The surface this nanobody covers at the outset is a largely hydrophobic patch, edged with charged residues, on glutaredoxin from Desulfobulbus oligotrophicus.

Target: MDAKKNTLAAEDAWNLLRTARQVLVARGKNFQVFAPQTDSKEDLLAKALGRTGNLRAPTIRINDEIWVGFSESLYARLPG

Starting nanobody: QVQLVESGGGLVQAGGSLRLSCAASGSTFSPNMYGWYRQAPGKQRELVAVIGDDGRAFYADSVEGRSTISSDNAKNTVYLQLSSLKPEDTAVYYCNALPPESPAGLVTPLYWGQGTQVTVSS

Predicted structure:
Amino acid sequence: MDAKKNTLAAEDAWNLLRTARQVLVARGKNFQVFAPQTDSKEDLLAKALGRTGNLRAPTIRINDEIWVGFSESLYARLPG
Amino acid sequence: QVQLVESGGGLVQAGGSLRLSCAASGSTFSPNMYGWYRQAPGKQRELVAVIGDDGRAFYADSVEGRSTISSDNAKNTVYLQLSSLKPEDTAVYYCNALPPESPAGLVTPLYWGQGTQVTVSS
């Protein structure tokens, strides 16, 4: 049972995600926007963590946003 | 300052293949992610593929099954192999790179190349 490992991964993920102004989490071909300062920690982690309890790949930071997971619409947003 | 230079574009017949390259200039550049994008005349820039530093690749639907992104860290180079090319793949192809997590902050520079033209004739 990986419950203890998943708990540590969830806390590490939260400590990273809460540093961003917004977290954009891939969902199918689209994405959902979270504000870690006001939205539920539980709801955000439920969407952002994968089956292993780690942040879904890929995870990157761009400016004041963190992007979790891959979707075509999310990666179409790149600035420049 | 890091510069990305794309190469490998050109004119190719439909059904053909091309390998695009993107070389990073800079002695200690090791990005968290490379990407390939393309822009056809009169259209918005669109995603083609991205590859993370763990080697995982992700593709836009329009090229899945017809493209392979890969990287060679020793050469600071990312590649895009295109096959079964169609006239609608005609575009300027751009690579980008996201710097290592250590420099990541609220204002994180995203590096872009100048582009390489791919033209697919029918």

Numbering runs sequentially along each chain, not by an antibody scheme. The binder's framework and CDR2 meet target F70, E72 and Y75, while its CDR3 reaches target I60, I62, L78 and P79. Every structure and outcome here is computed, and none is measured. Substitutions are always in the binder, and the starting design is our first running best.

Q: Does V50M/N96Y make the predicted association less stable?

A: Yes, it becomes less stable. Binder M50 touches the same target F70 and Y75 as valine, and Y96 settles against target L78. But binder M33 and L47 lose target Y75, suggesting that the added bulk disturbs its neighbours.

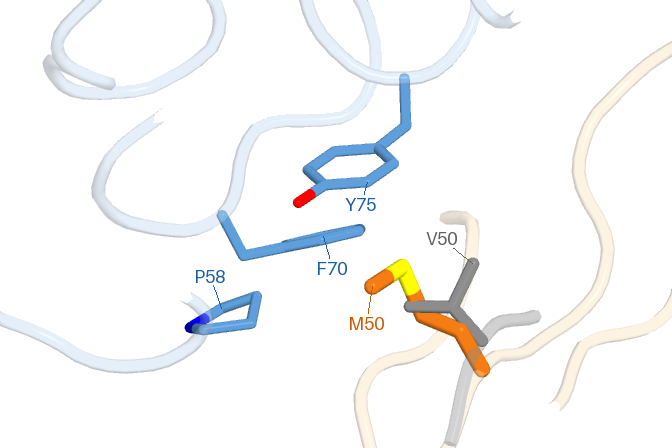
V50M beside target P58, F70 and Y75, with the old side chain gray, the new one orange and the target's residues blue. Here and below, any dashes link polar atoms that lie close in one sampled model; a bond that most other predictions lack is treated as absent in the text.

Q: Does F58W/P99F/V107I undermine the running best's predicted binding?

A: No, it builds on it and becomes the running best. In CDR2, the broader W58 ring keeps target P58 and F70 and adds A57. In CDR3, I107 rests against target N63, which valine only grazed, while F99 finds no steady partner. The added packing may explain the gain.

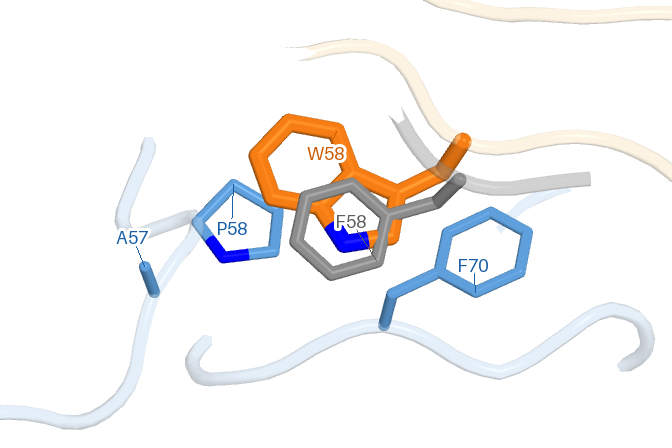
F58W beside target A57, P58 and F70.

Q: Which direction does the predicted affinity move with L98A/I107V?

A: It stays about where it is, so the running best stands. Binder A98 keeps target I60 but loses I62, and V107 gives up target N63. Those contacts appear dispensable in this pose.

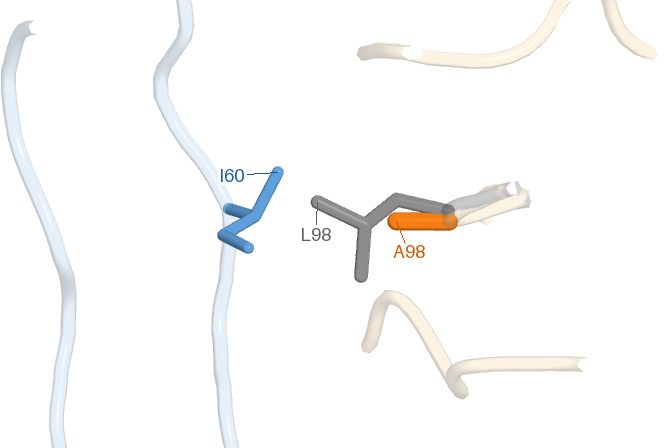
L98A beside target I60, with the old binder laid onto the new pose.

Q: Is the modelled association less stable with L106A/T108D?

A: Yes, far less. These CDR3 positions lose their backbone hydrogen bonds, binder 106 to target R61 and binder 108 to target N63. The pose shifts, and binder M33 and Y37 lose their packing against target Y75. The loop may have been anchoring the wider interface.

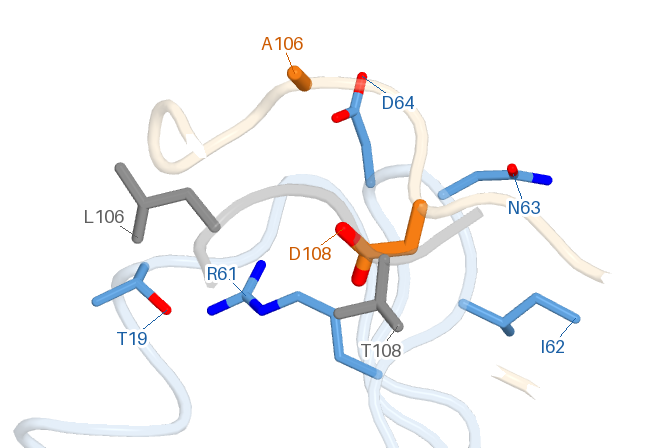
T108D and L106A near target T19, R61, I62, N63 and D64.

Q: Does G52F/G105S undercut the predicted binding?

A: No, it improves on it, and both substitutions carry forward. Binder F52 lays a ring against target F70, where glycine offered no side chain, although S105 loses a backbone hydrogen bond to target R61. The pose shifts: binder M33 also meets F70, and W58 hydrogen-bonds to target E72. Fuller burial of F70 plausibly helps.

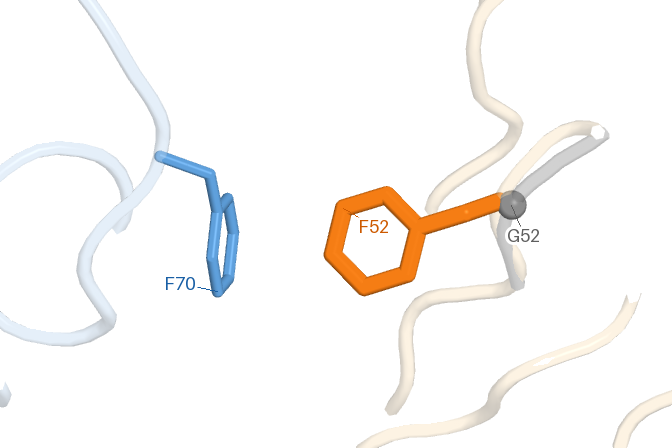
G52F beside target F70, with the old binder laid onto the new pose.

Q: Where does I107L/P109D take the predicted affinity?

A: Upward, giving a new running best. Binder L107 touches target L16, T59, I60 and R61, as isoleucine does in the shifted pose, and D109 has no steady contact. Binder T108 and W112 gain hydrogen bonds to the backbone of target T59 and P79 respectively, though W58 loses its bond to target E72. Perhaps CDR3 now sits better.

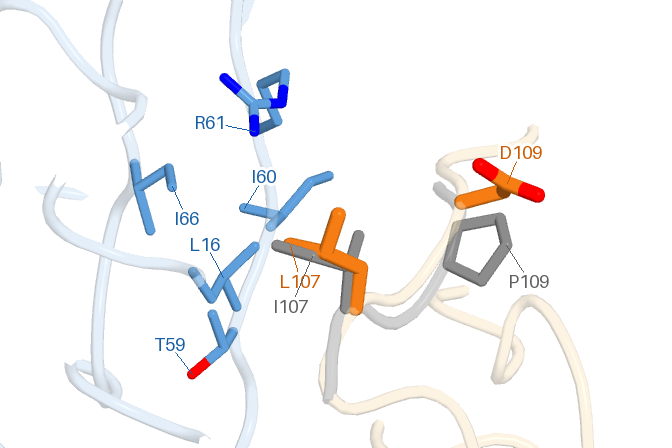
I107L and P109D near target L16, T59, I60, R61 and I66.

Q: Does V50F/L98M/L106W destabilize the modelled complex?

A: Yes, it is less stable. Binder F50 adds target Y75, M98 trades target P58 for I60 and L78, and W106 trades target D12 and L55 for L8 and T59. The pose shifts, taking binder L107 off target L16 and T59. The new side chains seem to gain contacts at a neighbour's expense.

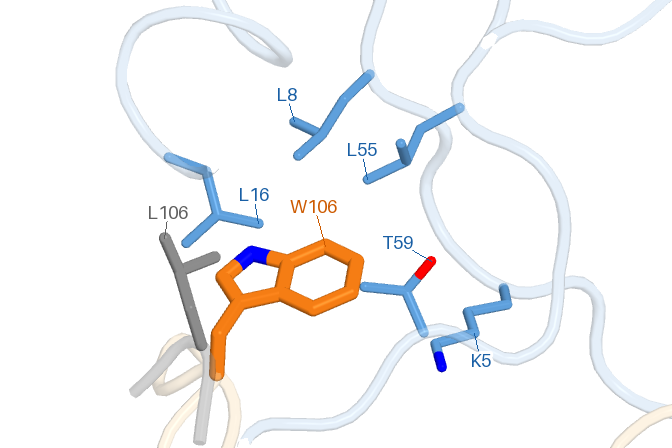
L106W near target K5, L8, L16, L55 and T59, with the old binder laid onto the new pose.

Q: Does M33Y/T108W undermine what the running best is predicted to do well?

A: Yes, it sets it back. In CDR1, Y33 keeps methionine's partners, target F70 and Y75. Binder W108 retains the backbone pairing with target T59 and adds P58, but lacks threonine's hydroxyl and its hydrogen bond to T59. Extra hydrophobic surface may not repay that loss.

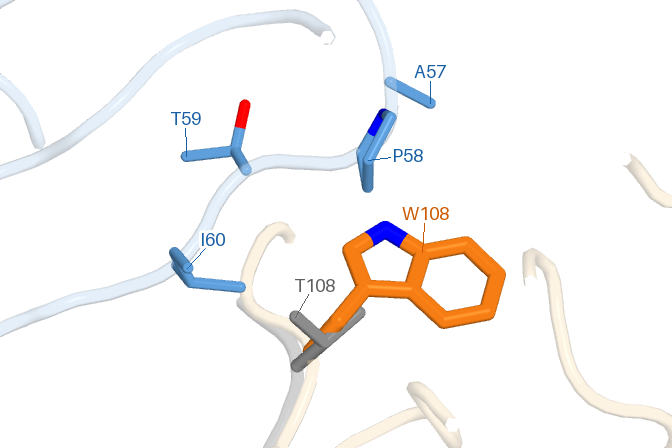
T108W beside target A57, P58, T59 and I60.

Q: Which way does the computed affinity go with N96A/L98Y?

A: Sharply downward. Binder A96 loses a faint touch on target L78, while Y98 moves from target P58 to L78, keeping Y75. Framework R45 and W112 lose their hydrogen bonds to the backbone of target L78 and P79, so the ring may be crowding that edge.

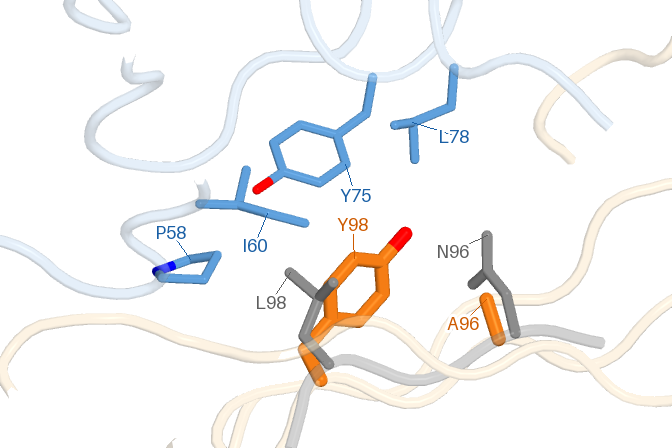
L98Y and N96A near target P58, I60, Y75 and L78.

Q: Is the predicted association less stable with F52R/L110S?

A: Yes, much less, and the binder can no longer be placed reliably. Binder F52 lay against target F70, and L110 against target L78. Charged and polar replacements probably suit these greasy partners poorly, but there are no trustworthy new contacts to inspect.

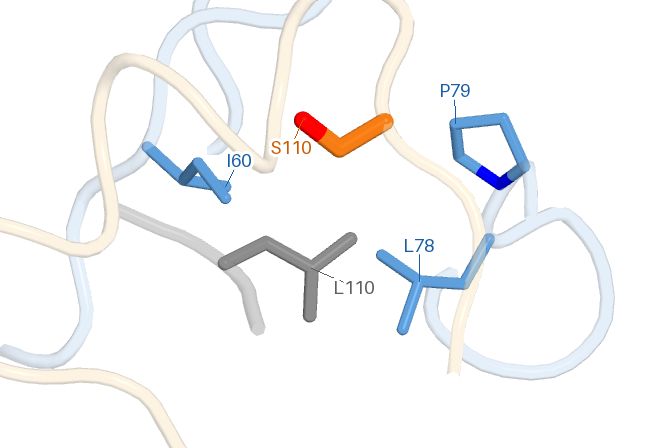
L110S near target I60, L78 and P79, with the variant laid onto the earlier design's pose.

Q: Does V50R/F52I/T108Q erode the predicted binding?

A: Yes, severely. Binder I52 still touches target F70, and Q108 preserves the hydrogen bonds to target T59. Binder R50 bonds to the backbone of target Y75, while framework Y37 loses its own bond there. Arginine may be displacing that partner while burying a charge among aromatic rings.

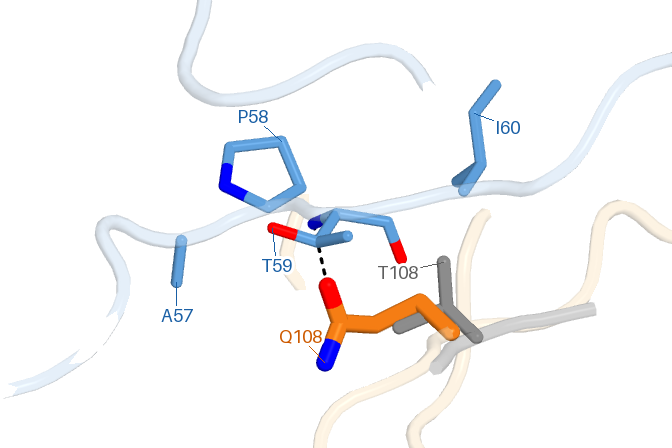
T108Q beside target A57, P58, T59 and I60.

Q: How does the predicted affinity move with W58G/L106Y?

A: Far downward. Without a side chain, binder G58 scarcely reaches target F70 and loses E72. Binder Y106 leaves target D12 and L55 for L8, T59 and a backbone pairing with R61. The pose shifts and binder L98 loses target P58 and Y75, so the new pairing seems poor compensation.

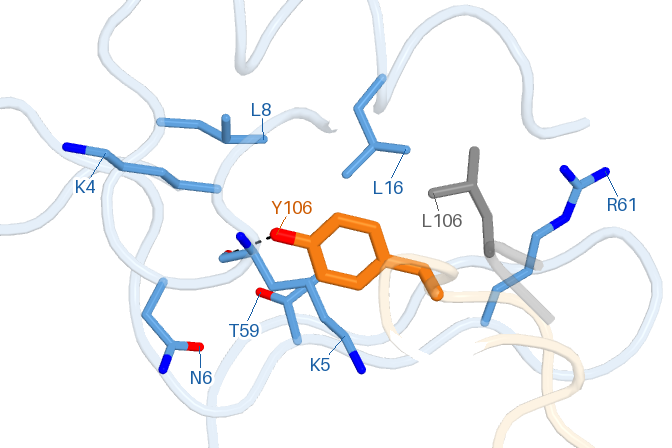
L106Y near target K4, K5, N6, L8, L16, T59 and R61, with the old binder laid onto the new pose.

Q: Does F52Y/L107G make the modelled association less stable?

A: Yes, by a wide margin. Binder Y52 still meets target F70, but G107 abandons target L16, T59, I60 and R61. Emptying leucine's niche is the likelier cause, though the candidate does not isolate it.

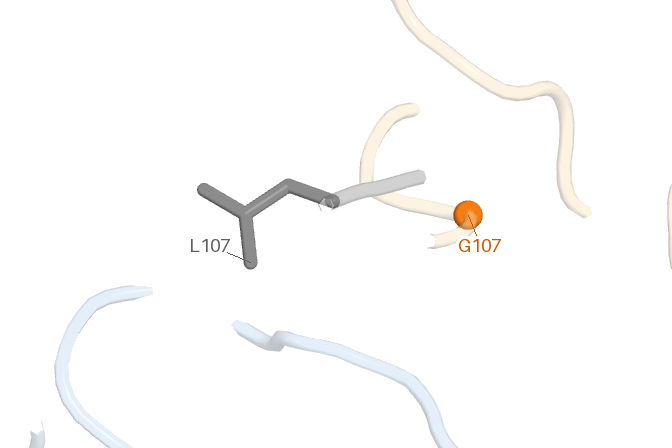
L107G, with the old binder laid onto the new pose and no target residue close enough to draw.

Q: Does N32V/W58K/L98F undermine the predicted binding?

A: Yes, it weakens it. Binder V32 gains a firmer touch on target P58, and F98 exchanges P58 for I60 and L78. Binder K58 keeps target F70 but loses E72, forming no salt bridge despite the opposite charge. A flexible chain probably covers this spot less well than a ring.

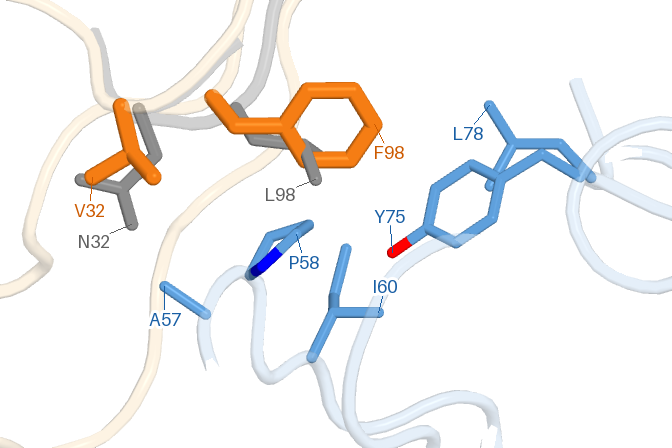
L98F and N32V near target A57, P58, I60, Y75 and L78.

Q: Which direction does the expected affinity take with V50P/L107I?

A: Steeply downward. Binder P50 still touches target F70, but proline may strain its strand. Binder I107 keeps target L16 and R61 while losing T59 and I60, and neighbouring L106 loses target D12 and L55. Isoleucine served in earlier designs, so it may not be the main cause.

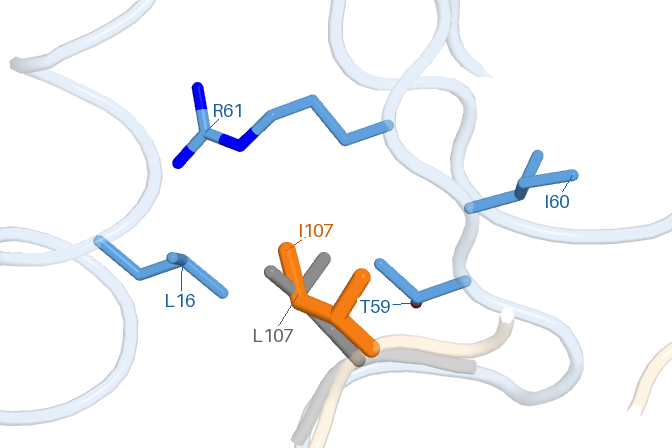
L107I beside target L16, T59, I60 and R61.

Q: Does W58R/L106N/T108I leave the modelled complex less stable?

A: Yes, far less stable. Binder R58 keeps target F70 but, like lysine, loses E72. Polar N106 gives up leucine's packing against target D12, L16 and L55, and I108 loses the hydrogen bonds to target T59. CDR3 appears to have lost much of its footing.

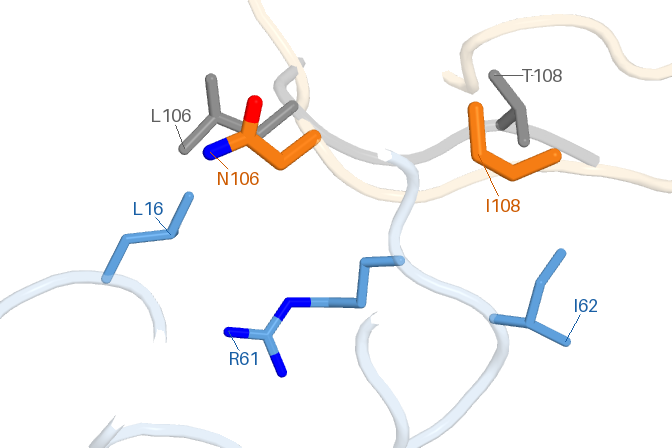
L106N and T108I near target L16, R61 and I62, with the old binder laid onto the new pose.

The best design overall comes from the I107L/P109D candidate. It differs from the start by G52F/F58W/P99F/G105S/V107L/P109D, has a confidently modelled interface, and is predicted to bind far better.

Final nanobody: QVQLVESGGGLVQAGGSLRLSCAASGSTFSPNMYGWYRQAPGKQRELVAVIFDDGRAWYADSVEGRSTISSDNAKNTVYLQLSSLKPEDTAVYYCNALFPESPASLLTDLYWGQGTQVTVSS

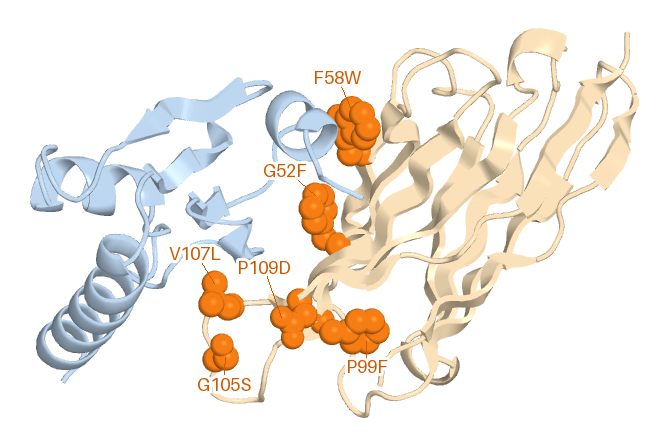
The final complex, target pale blue and binder pale orange, with side chains that differ from the start as orange spheres.

So what does this target want? Substitutions always came in groups, which makes each preference an inference. The predictions favor hydrophobic cover over target F70 and Y75, supplied by binder M33, L47, a compact V50, and aromatic F52 and W58. In CDR3, they favor leucines at 106 and 107 against the region around target L16, with T108 hydrogen-bonded to the backbone of target T59. Binder L98 sits against target P58 and Y75, and L110 against L78, while framework Y37, R45 and W112 bond to the backbone of target Y75, L78 and P79.

The predictions argue against extra bulk at binder 50, 98 and 106, positive charge at 50, 52 or 58, and stripping the side chains from 58, 106 or 107. They favor new contacts that leave the surrounding packing and backbone hydrogen bonds largely intact.